# A nanobody against a ribonuclease P protein

The target is the protein component of ribonuclease P, the enzyme that trims precursor tRNAs, from a Poribacteria bacterium.

Target sequence: MGSSGSSDFDSRDFNMAHKVHPDRLTQRWEFQRGYKKGKKYWNRHLVIYVFKQSLYSTRLGITVSKKIGNSVKRNRLKRLIRESFRLSQQQICQGYDIIAVGRSAAVGVKCQQIQASFLQLLQRAKVCRSK

Starting nanobody: QVQLQESGGGLVQAGGSLRLSCAASGSNFSTYPMGWYRQAPGKEREFVAAIDDEGRTDYADSVKGRFTISRDNAKNTVYLQMNSLKPEDTAVYYCAVLNFISFEPDYWGQGTQVTVSS

Co-folded model of the target and the binder:
Amino acid sequence: MGSSGSSDFDSRDFNMAHKVHPDRLTQRWEFQRGYKKGKKYWNRHLVIYVFKQSLYSTRLGITVSKKIGNSVKRNRLKRLIRESFRLSQQQICQGYDIIAVGRSAAVGVKCQQIQASFLQLLQRAKVCRSK
Amino acid sequence: QVQLQESGGGLVQAGGSLRLSCAASGSNFSTYPMGWYRQAPGKEREFVAAIDDEGRTDYADSVKGRFTISRDNAKNTVYLQMNSLKPEDTAVYYCAVLNFISFEPDYWGQGTQVTVSS
Repeated sequence: MGSSGSSDFDSRDFNMAHKVHPDRLTQRWEFQRGYKKGKKYWNRHLVIYVFKQSLYSTRLGITVSKKIGNSVKRNRLKRLIRESFRLSQQQICQGYDIIAVGRSAAVGVKCQQIQASFLQLLQRAKVCRSK
Repeated sequence: QVQLQESGGGLVQAGGSLRLSCAASGSNFSTYPMGWYRQAPGKEREFVAAIDDEGRTDYADSVKGRFTISRDNAKNTVYLQMNSLKPEDTAVYYCAVLNFISFEPDYWGQGTQVTVSS
């Protein structure tokens, strides 16, 4: 288990637990690390990049390109991906950074389909706990 | 910059087969995911198939089991084998270089016409 990094940043304490979602990637360099060094898994709806960082609980970053829709469509897809991560969180091994990238085929797709696509990729990446 | 040239289109009877080729010029072909898209008159361009740098593939539901995407990195070429063709497969078919992060198309070929008659 990686400890939260918030205590080491006390001089700039961001109150991460309540206003910033500590299970989210926030920095550009973290996204670039995931793209460059993470393992890639993809299907019709999503691409995910999985990077083992072993310092923190598992975190999610989301990328949805302007090319795939307007802001309403992009924000809906982001919410569906976040919901899918949250609903799967008890099954997900800790110590990973996961970046989920929305593809155009995911626009307008129902919540259950996005959830199934996300879980499929987590299973391929072997970051789901076995019982 | 990559240039893409599709070939192999034409007229074919329903139930027939056709093989499209897409020759890529430029460097680094083997590192990019590639895709096939199609556009029928009056419709938006739609996804058909994709293949990544490791040979993993995915297909639109409407073509699964009938179409096969493949690549030959030695020839800088991606293929689309189209079997059991239907009139609704009639379209201009486009090859694309996909963004290696998002798998969305970055560069397009000029397209090749496929016409399936009944």

The site spans target strands bearing Lys40, Trp42, Val47, Tyr49 and Val101, with Arg44 and Arg103 in loops and Tyr35, Lys67 and Ser104 in helices. Numbering runs sequentially along each chain, with no antibody scheme.

The structures and binding effects here, however plausible, are predictions and have not been measured. Each variant is compared with the baseline, the best design up to that point.

## CDR3 and CDR2 along the target's strands

Problem. Would I101L, in CDR3, make the binder better?

Solution. Probably not; it looks worse. The binder's Ile101 packs against target Tyr35 and Tyr49 and hydrogen-bonds to Tyr49 through its backbone. Leucine keeps all of this, so the contacts do not explain the loss. Isoleucine's branch near the backbone may fit or steady the loop better.

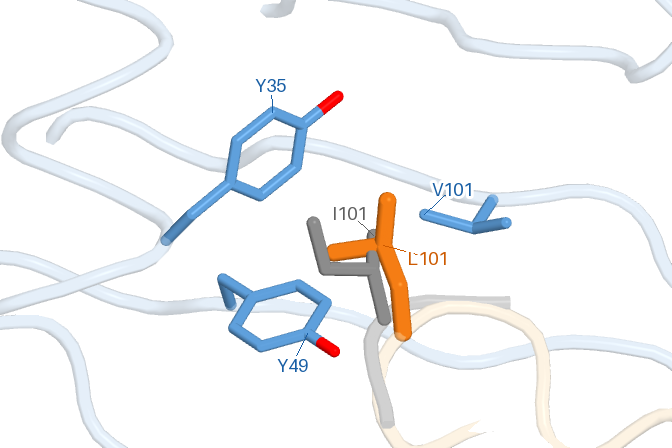
I101L beside target Tyr35, Tyr49 and Val101, with the old side chain gray, the new one orange and target residues blue. These views use one predicted model apiece and draw its polar contacts as dashes; the discussion ignores those that don't recur across predictions.

Problem. Is the variant with R56N and D58N, both in CDR2, predicted to bind the target more strongly?

Solution. No, it appears comparable, and the baseline stays. The binder's Arg56 only grazes target Lys40, Tyr41 and Trp42, and asparagine grazes Trp42 alone. The binder's Asn58 still rests on Trp42 but lacks the aspartate's hydrogen bond to the target's Arg44 backbone. That bond may matter little, or the two mutations may offset each other.

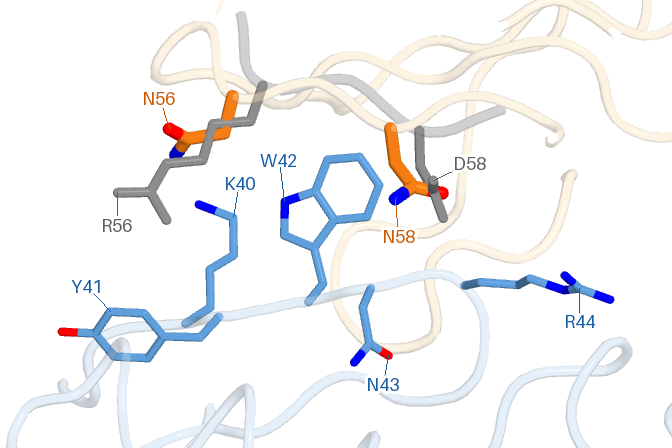
R56N and D58N near target Lys40, Trp42 and Arg44.

Problem. Does pairing I101S with P105A in CDR3 weaken predicted binding?

Solution. Yes, severely, and no reliable bound arrangement emerges. Serine is a small, polar substitute for the isoleucine lying against target Tyr35 and Tyr49. The binder's Pro105 only brushes target Lys67, but its ring may restrain the loop. Either mutation could be responsible.

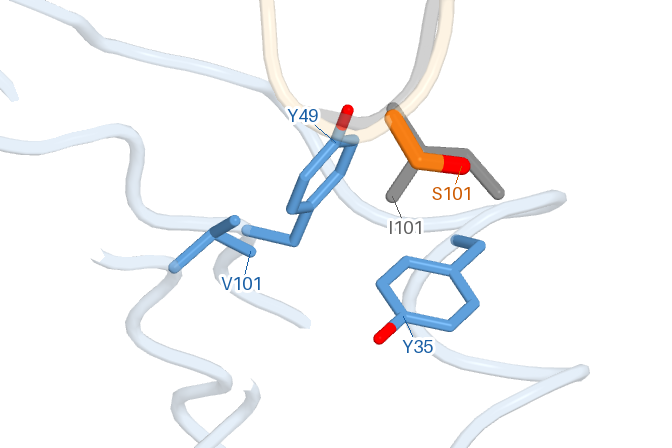
I101S with target Tyr35, Tyr49 and Val101.

Problem. How do R56W and P105D alter the way the binder recognises the target?

Solution. Predicted recognition worsens sharply, and the binder cannot be placed with confidence. Both original residues touch the target only lightly, so lost contacts explain little. Tryptophan may crowd the area around target Trp42, or CDR3 may lose its shape without proline.

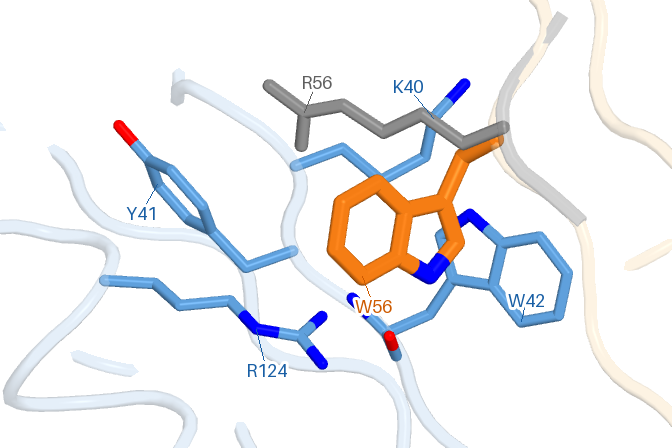
R56W near target Lys40, Tyr41, Trp42 and Arg124, with the variant laid onto the baseline's pose.

Problem. Would F103E, in CDR3, make the binder better?

Solution. Probably not; it looks far worse, with no dependable model of the complex. The binder's Phe103 sits among target Lys40, Trp42, Val47 and Arg103. Two of these are positive, but lysine and arginine also have long hydrocarbon stems. Glutamate probably removes the ring's packing while forcing a charge into a largely nonpolar pocket.

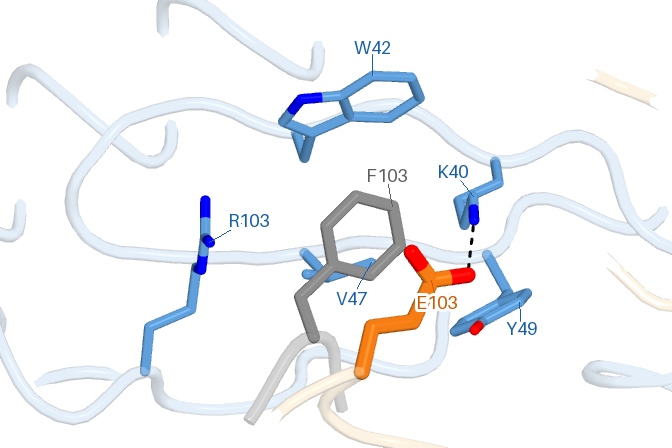
F103E among target Lys40, Trp42, Val47 and Arg103.

Problem. Is the variant with I101L and P105G predicted to bind more strongly?

Solution. No, it appears to bind far more weakly, and its position on the target becomes uncertain. I101L alone costs less and keeps its contacts with target Tyr35 and Tyr49, so the extra damage points to P105G. Flexible glycine plausibly loosens a loop that proline holds in shape.

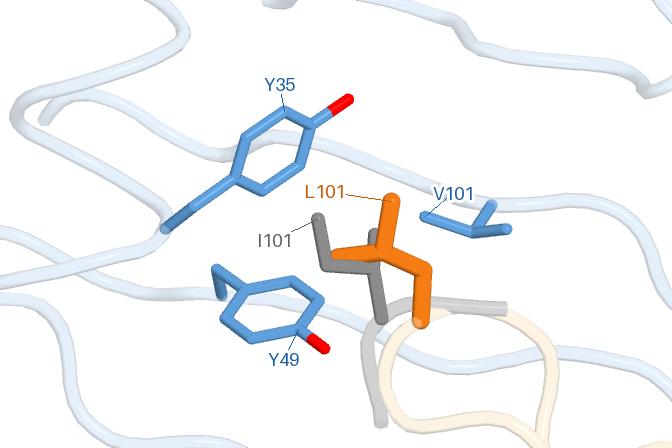
I101L next to target Tyr35, Tyr49 and Val101.

## The rim around the target's Lys40 and Trp42

Problem. Do E54D and R56H, both in CDR2, weaken predicted binding?

Solution. No, they strengthen it, and this variant becomes the baseline. The binder's Glu54 has no lasting contact, whereas the shorter Asp54 forms a salt bridge with target Lys40. In place of arginine's glancing touches, the binder's His56 packs on target Trp42 and hydrogen-bonds to Arg124. A compact, mostly neutral ring may suit this positive surface, though neither mutation is tested alone.

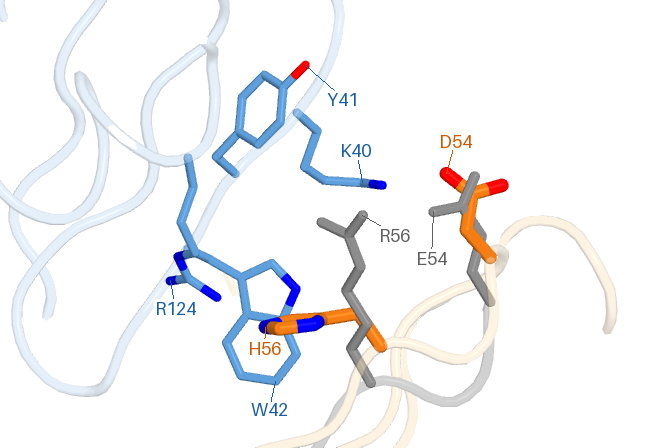
E54D and R56H with target Lys40, Tyr41, Trp42 and Arg124.

Problem. How does P33M in CDR1, together with I101L, alter recognition of the target?

Solution. Recognition is predicted to worsen greatly. The binder's Pro33 makes no steady contact, while Met33 reaches target Lys40, as does the binder's Asp52. Its Leu101 keeps target Tyr35 and the backbone bond to Tyr49 but stops packing on Tyr49. Leucine is already unfavorable by itself, and losing a CDR1 proline may add to the cost.

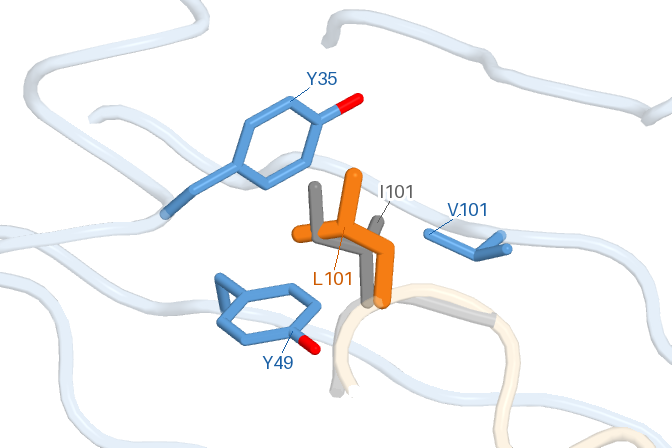
I101L alongside target Tyr35, Tyr49 and Val101.

## The middle of CDR3

Problem. Would F103N make the binder better?

Solution. Probably not; it looks worse. Asparagine still touches target Trp42 and Val47 and keeps a backbone bond to target Arg103, but it packs on neither Arg103 nor Lys40, hydrogen-bonding to Lys40 instead. The binder's Phe100 and Ser102 gain backbone bonds, while its Asp53 loses a salt bridge to Lys40. The new polar contacts apparently cannot replace the ring.

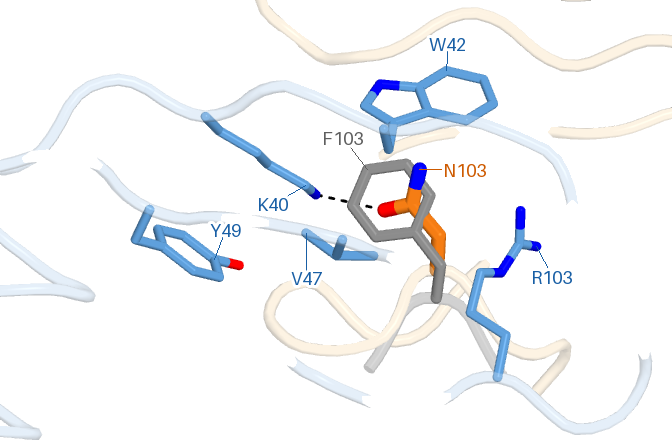
F103N amid target Lys40, Trp42, Val47 and Arg103.

Problem. Is the variant with I101L and F103L predicted to bind more strongly?

Solution. No, it appears to bind much more weakly. The binder's Leu101 again loses packing on target Tyr49. Its Leu103 packs only on target Trp42, giving up phenylalanine's packing on Lys40, Val47 and Arg103. An added backbone bond from the binder's Ser102 does not rescue the pair. Both leucines are hydrophobic, which suggests that shape matters too.

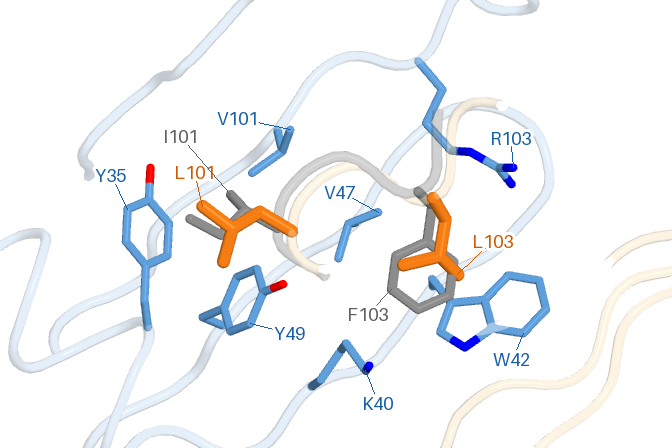
I101L and F103L with target Tyr35, Trp42, Val47 and Tyr49.

Problem. Does S102I weaken predicted binding?

Solution. No, it strengthens it, and the mutation joins the baseline. The binder's Ser102 only skims target Val47, Val101 and Arg103, whereas isoleucine packs against Val101. Covering this nonpolar side chain with another is the likely benefit. The binder's His56 also gains packing on target Arg124.

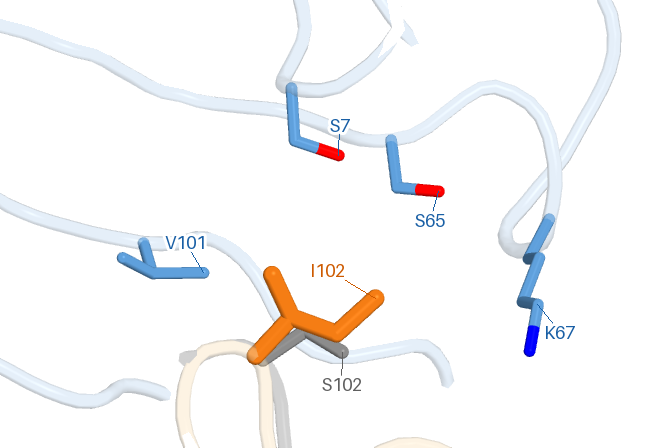
S102I near target Ser65, Lys67 and Val101.

## The periphery of CDR1 and CDR2

Problem. How do Y32R in CDR1 and T57D in CDR2 alter recognition of the target?

Solution. Predicted recognition improves, and both are carried forward. Binder position 32 has no steady contact before or after, and position 57 only brushes target Trp42 either way. The binder's Asp53 even loses its salt bridge to target Lys40. The contacts do not account for this gain, and it cannot be assigned to either mutation.

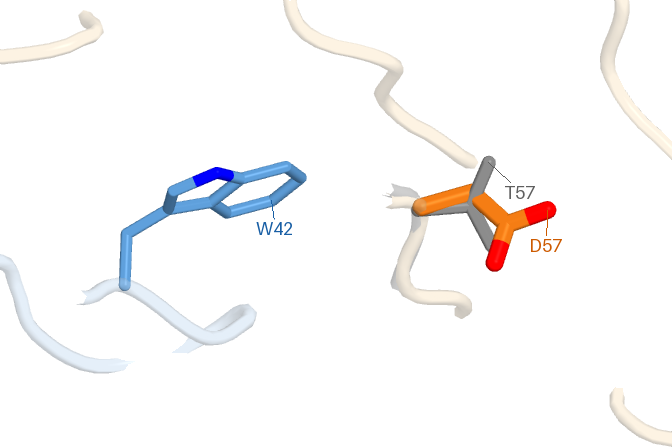
T57D beside target Trp42.

## CDR3 across the target's aromatic and basic residues

Problem. Would F103W with D106A make the binder better?

Solution. Probably not; it looks worse. Tryptophan keeps phenylalanine's contacts, but alanine gives up the salt bridge from the binder's Asp106 to target Lys67. The binder also loses His56's bond to the target's Trp42 backbone, Ile101's packing on target Tyr49 and Glu104's salt bridge to target Arg103. The missing charge, a shift caused by the larger ring, or both could be the cause.

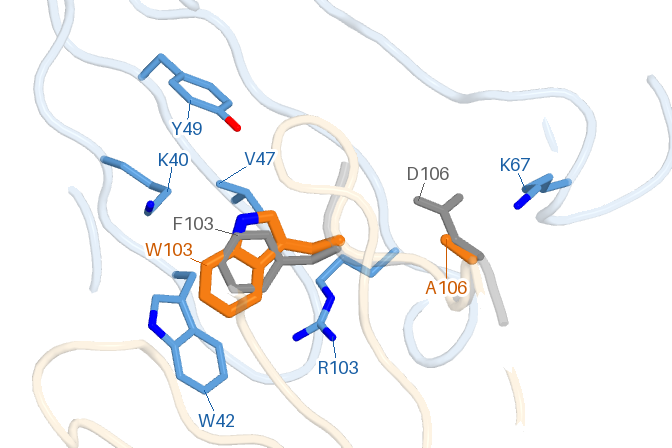
F103W and D106A with target Trp42, Val47, Lys67 and Arg103.

Problem. Is the I101S variant predicted to bind more strongly?

Solution. No, it appears to bind far more weakly. Serine retains the backbone bond to target Tyr49 but loses isoleucine's packing on both Tyr35 and Tyr49. This single mutation shows that the side chain matters, probably because a small hydroxyl group is a poor partner for two aromatic rings.

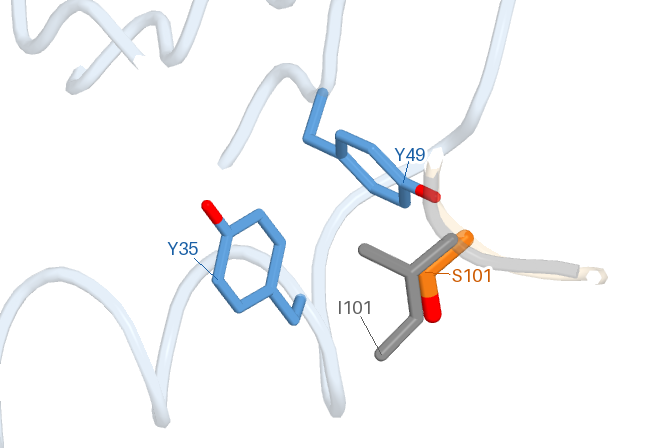
I101S with target Tyr35 and Tyr49.

Problem. Does combining I101A with F103Y weaken predicted binding?

Solution. Yes, it does. The binder's Tyr103 preserves phenylalanine's contacts, while its Ala101 keeps only the backbone bond to target Tyr49. Lost packing on the target's two tyrosines is the likelier cause. The drop is smaller than with I101S, perhaps because alanine is nonpolar or because the new tyrosine compensates.

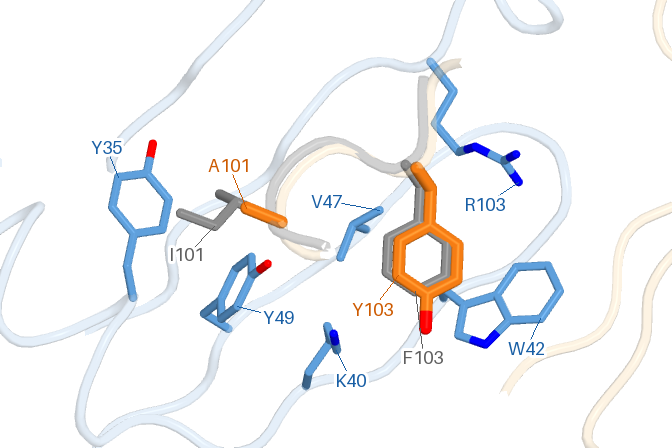
I101A and F103Y with target Tyr35, Trp42, Tyr49 and Arg103.

## CDR2 and the far end of CDR3

Problem. How do D58L and E104S alter recognition of the target?

Solution. Predicted recognition worsens markedly. The binder's Leu58 keeps aspartate's packing on target Trp42, Asn43 and Arg44 but loses the bond to Arg44's backbone. The binder's Glu104 packs on target Ile68, Arg103 and Ser104, forms a salt bridge with Arg103 and hydrogen-bonds to Ser104; serine merely grazes target Lys67.

The binder's Phe47 and His56 also lose contacts, and new salt bridges from its Asp52, Asp53 and Asp54 to target Lys40 do not make up the difference. Since the variant with D58N tolerates losing the same backbone bond, E104S is the stronger suspect, though it is never tested alone.

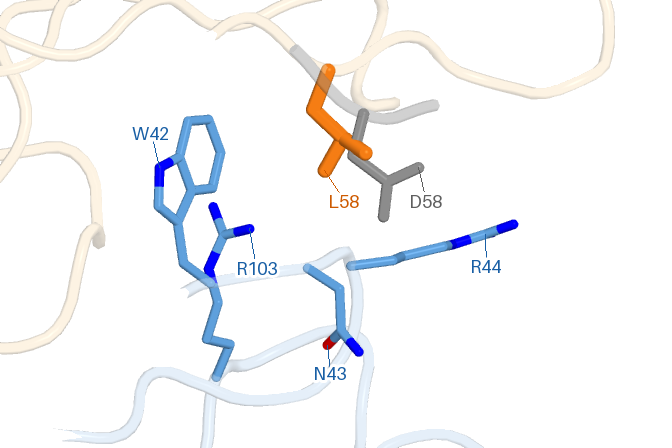
D58L near target Trp42, Asn43, Arg44 and Arg103.

Problem. Would H56Y with P105W make the binder better?

Solution. Probably not; it looks far worse, and no trustworthy binding mode is found. In the baseline, the binder's His56 packs on and hydrogen-bonds to target Trp42 and Arg124, and the backbone of its Pro105 bonds to target Lys67. Tyrosine may be too long for histidine's place, and tryptophan both adds bulk and removes proline's restraint. Their effects cannot be separated.

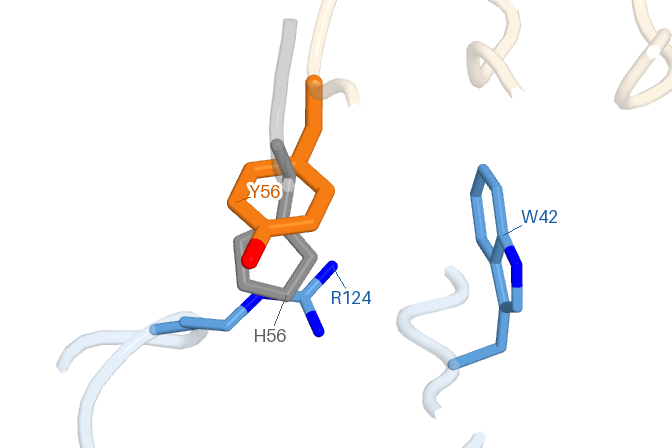
H56Y with target Trp42 and Arg124.

## The whole interface

The best design carries Y32R, E54D, R56H, T57D and S102I. It is predicted to bind far better than the starting nanobody, with a confidently modelled interface.

Final sequence: QVQLQESGGGLVQAGGSLRLSCAASGSNFSTRPMGWYRQAPGKEREFVAAIDDDGHDDYADSVKGRFTISRDNAKNTVYLQMNSLKPEDTAVYYCAVLNFIIFEPDYWGQGTQVTVSS

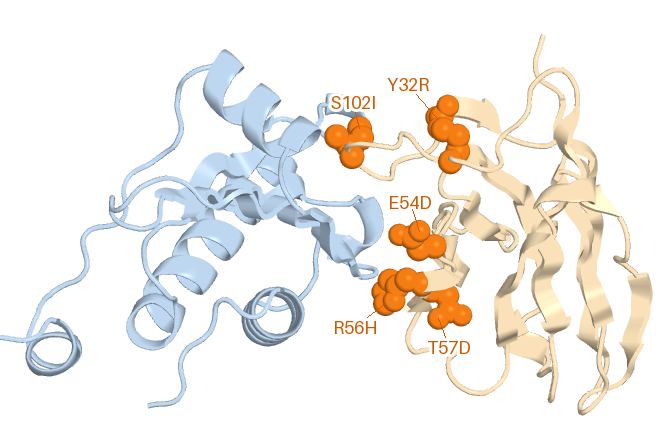
The final complex, with the target pale blue, the binder pale orange and side chains that differ from the start as orange spheres.

The predictions favor a hydrophobic core in the binder's CDR3: Ile101 against target Tyr35 and Tyr49, Ile102 against target Val101, and Phe103 among target Lys40, Trp42, Val47 and Arg103. Leucine or a small residue at binder position 101 fares poorly, as does a polar or charged replacement at 103. Other aromatic rings keep the contacts at 103 but appear only in pairs that do worse.

Around this core, the models favor keeping the binder's acidic Glu104 and Asp106 facing target Arg103 and Lys67, and its Pro105 between them. Every variant replacing that proline loses its reliable pose, although each carries a second mutation. In CDR2, the favored arrangement gathers Ala50, Asp52, His56 and Asp58 around target Trp42, with His56 also reaching target Arg124.

Extra salt bridges to target Lys40 seem less valuable, and none persists in the final model. The predictions argue against giving up well-fitted packing or loop rigidity to gain them.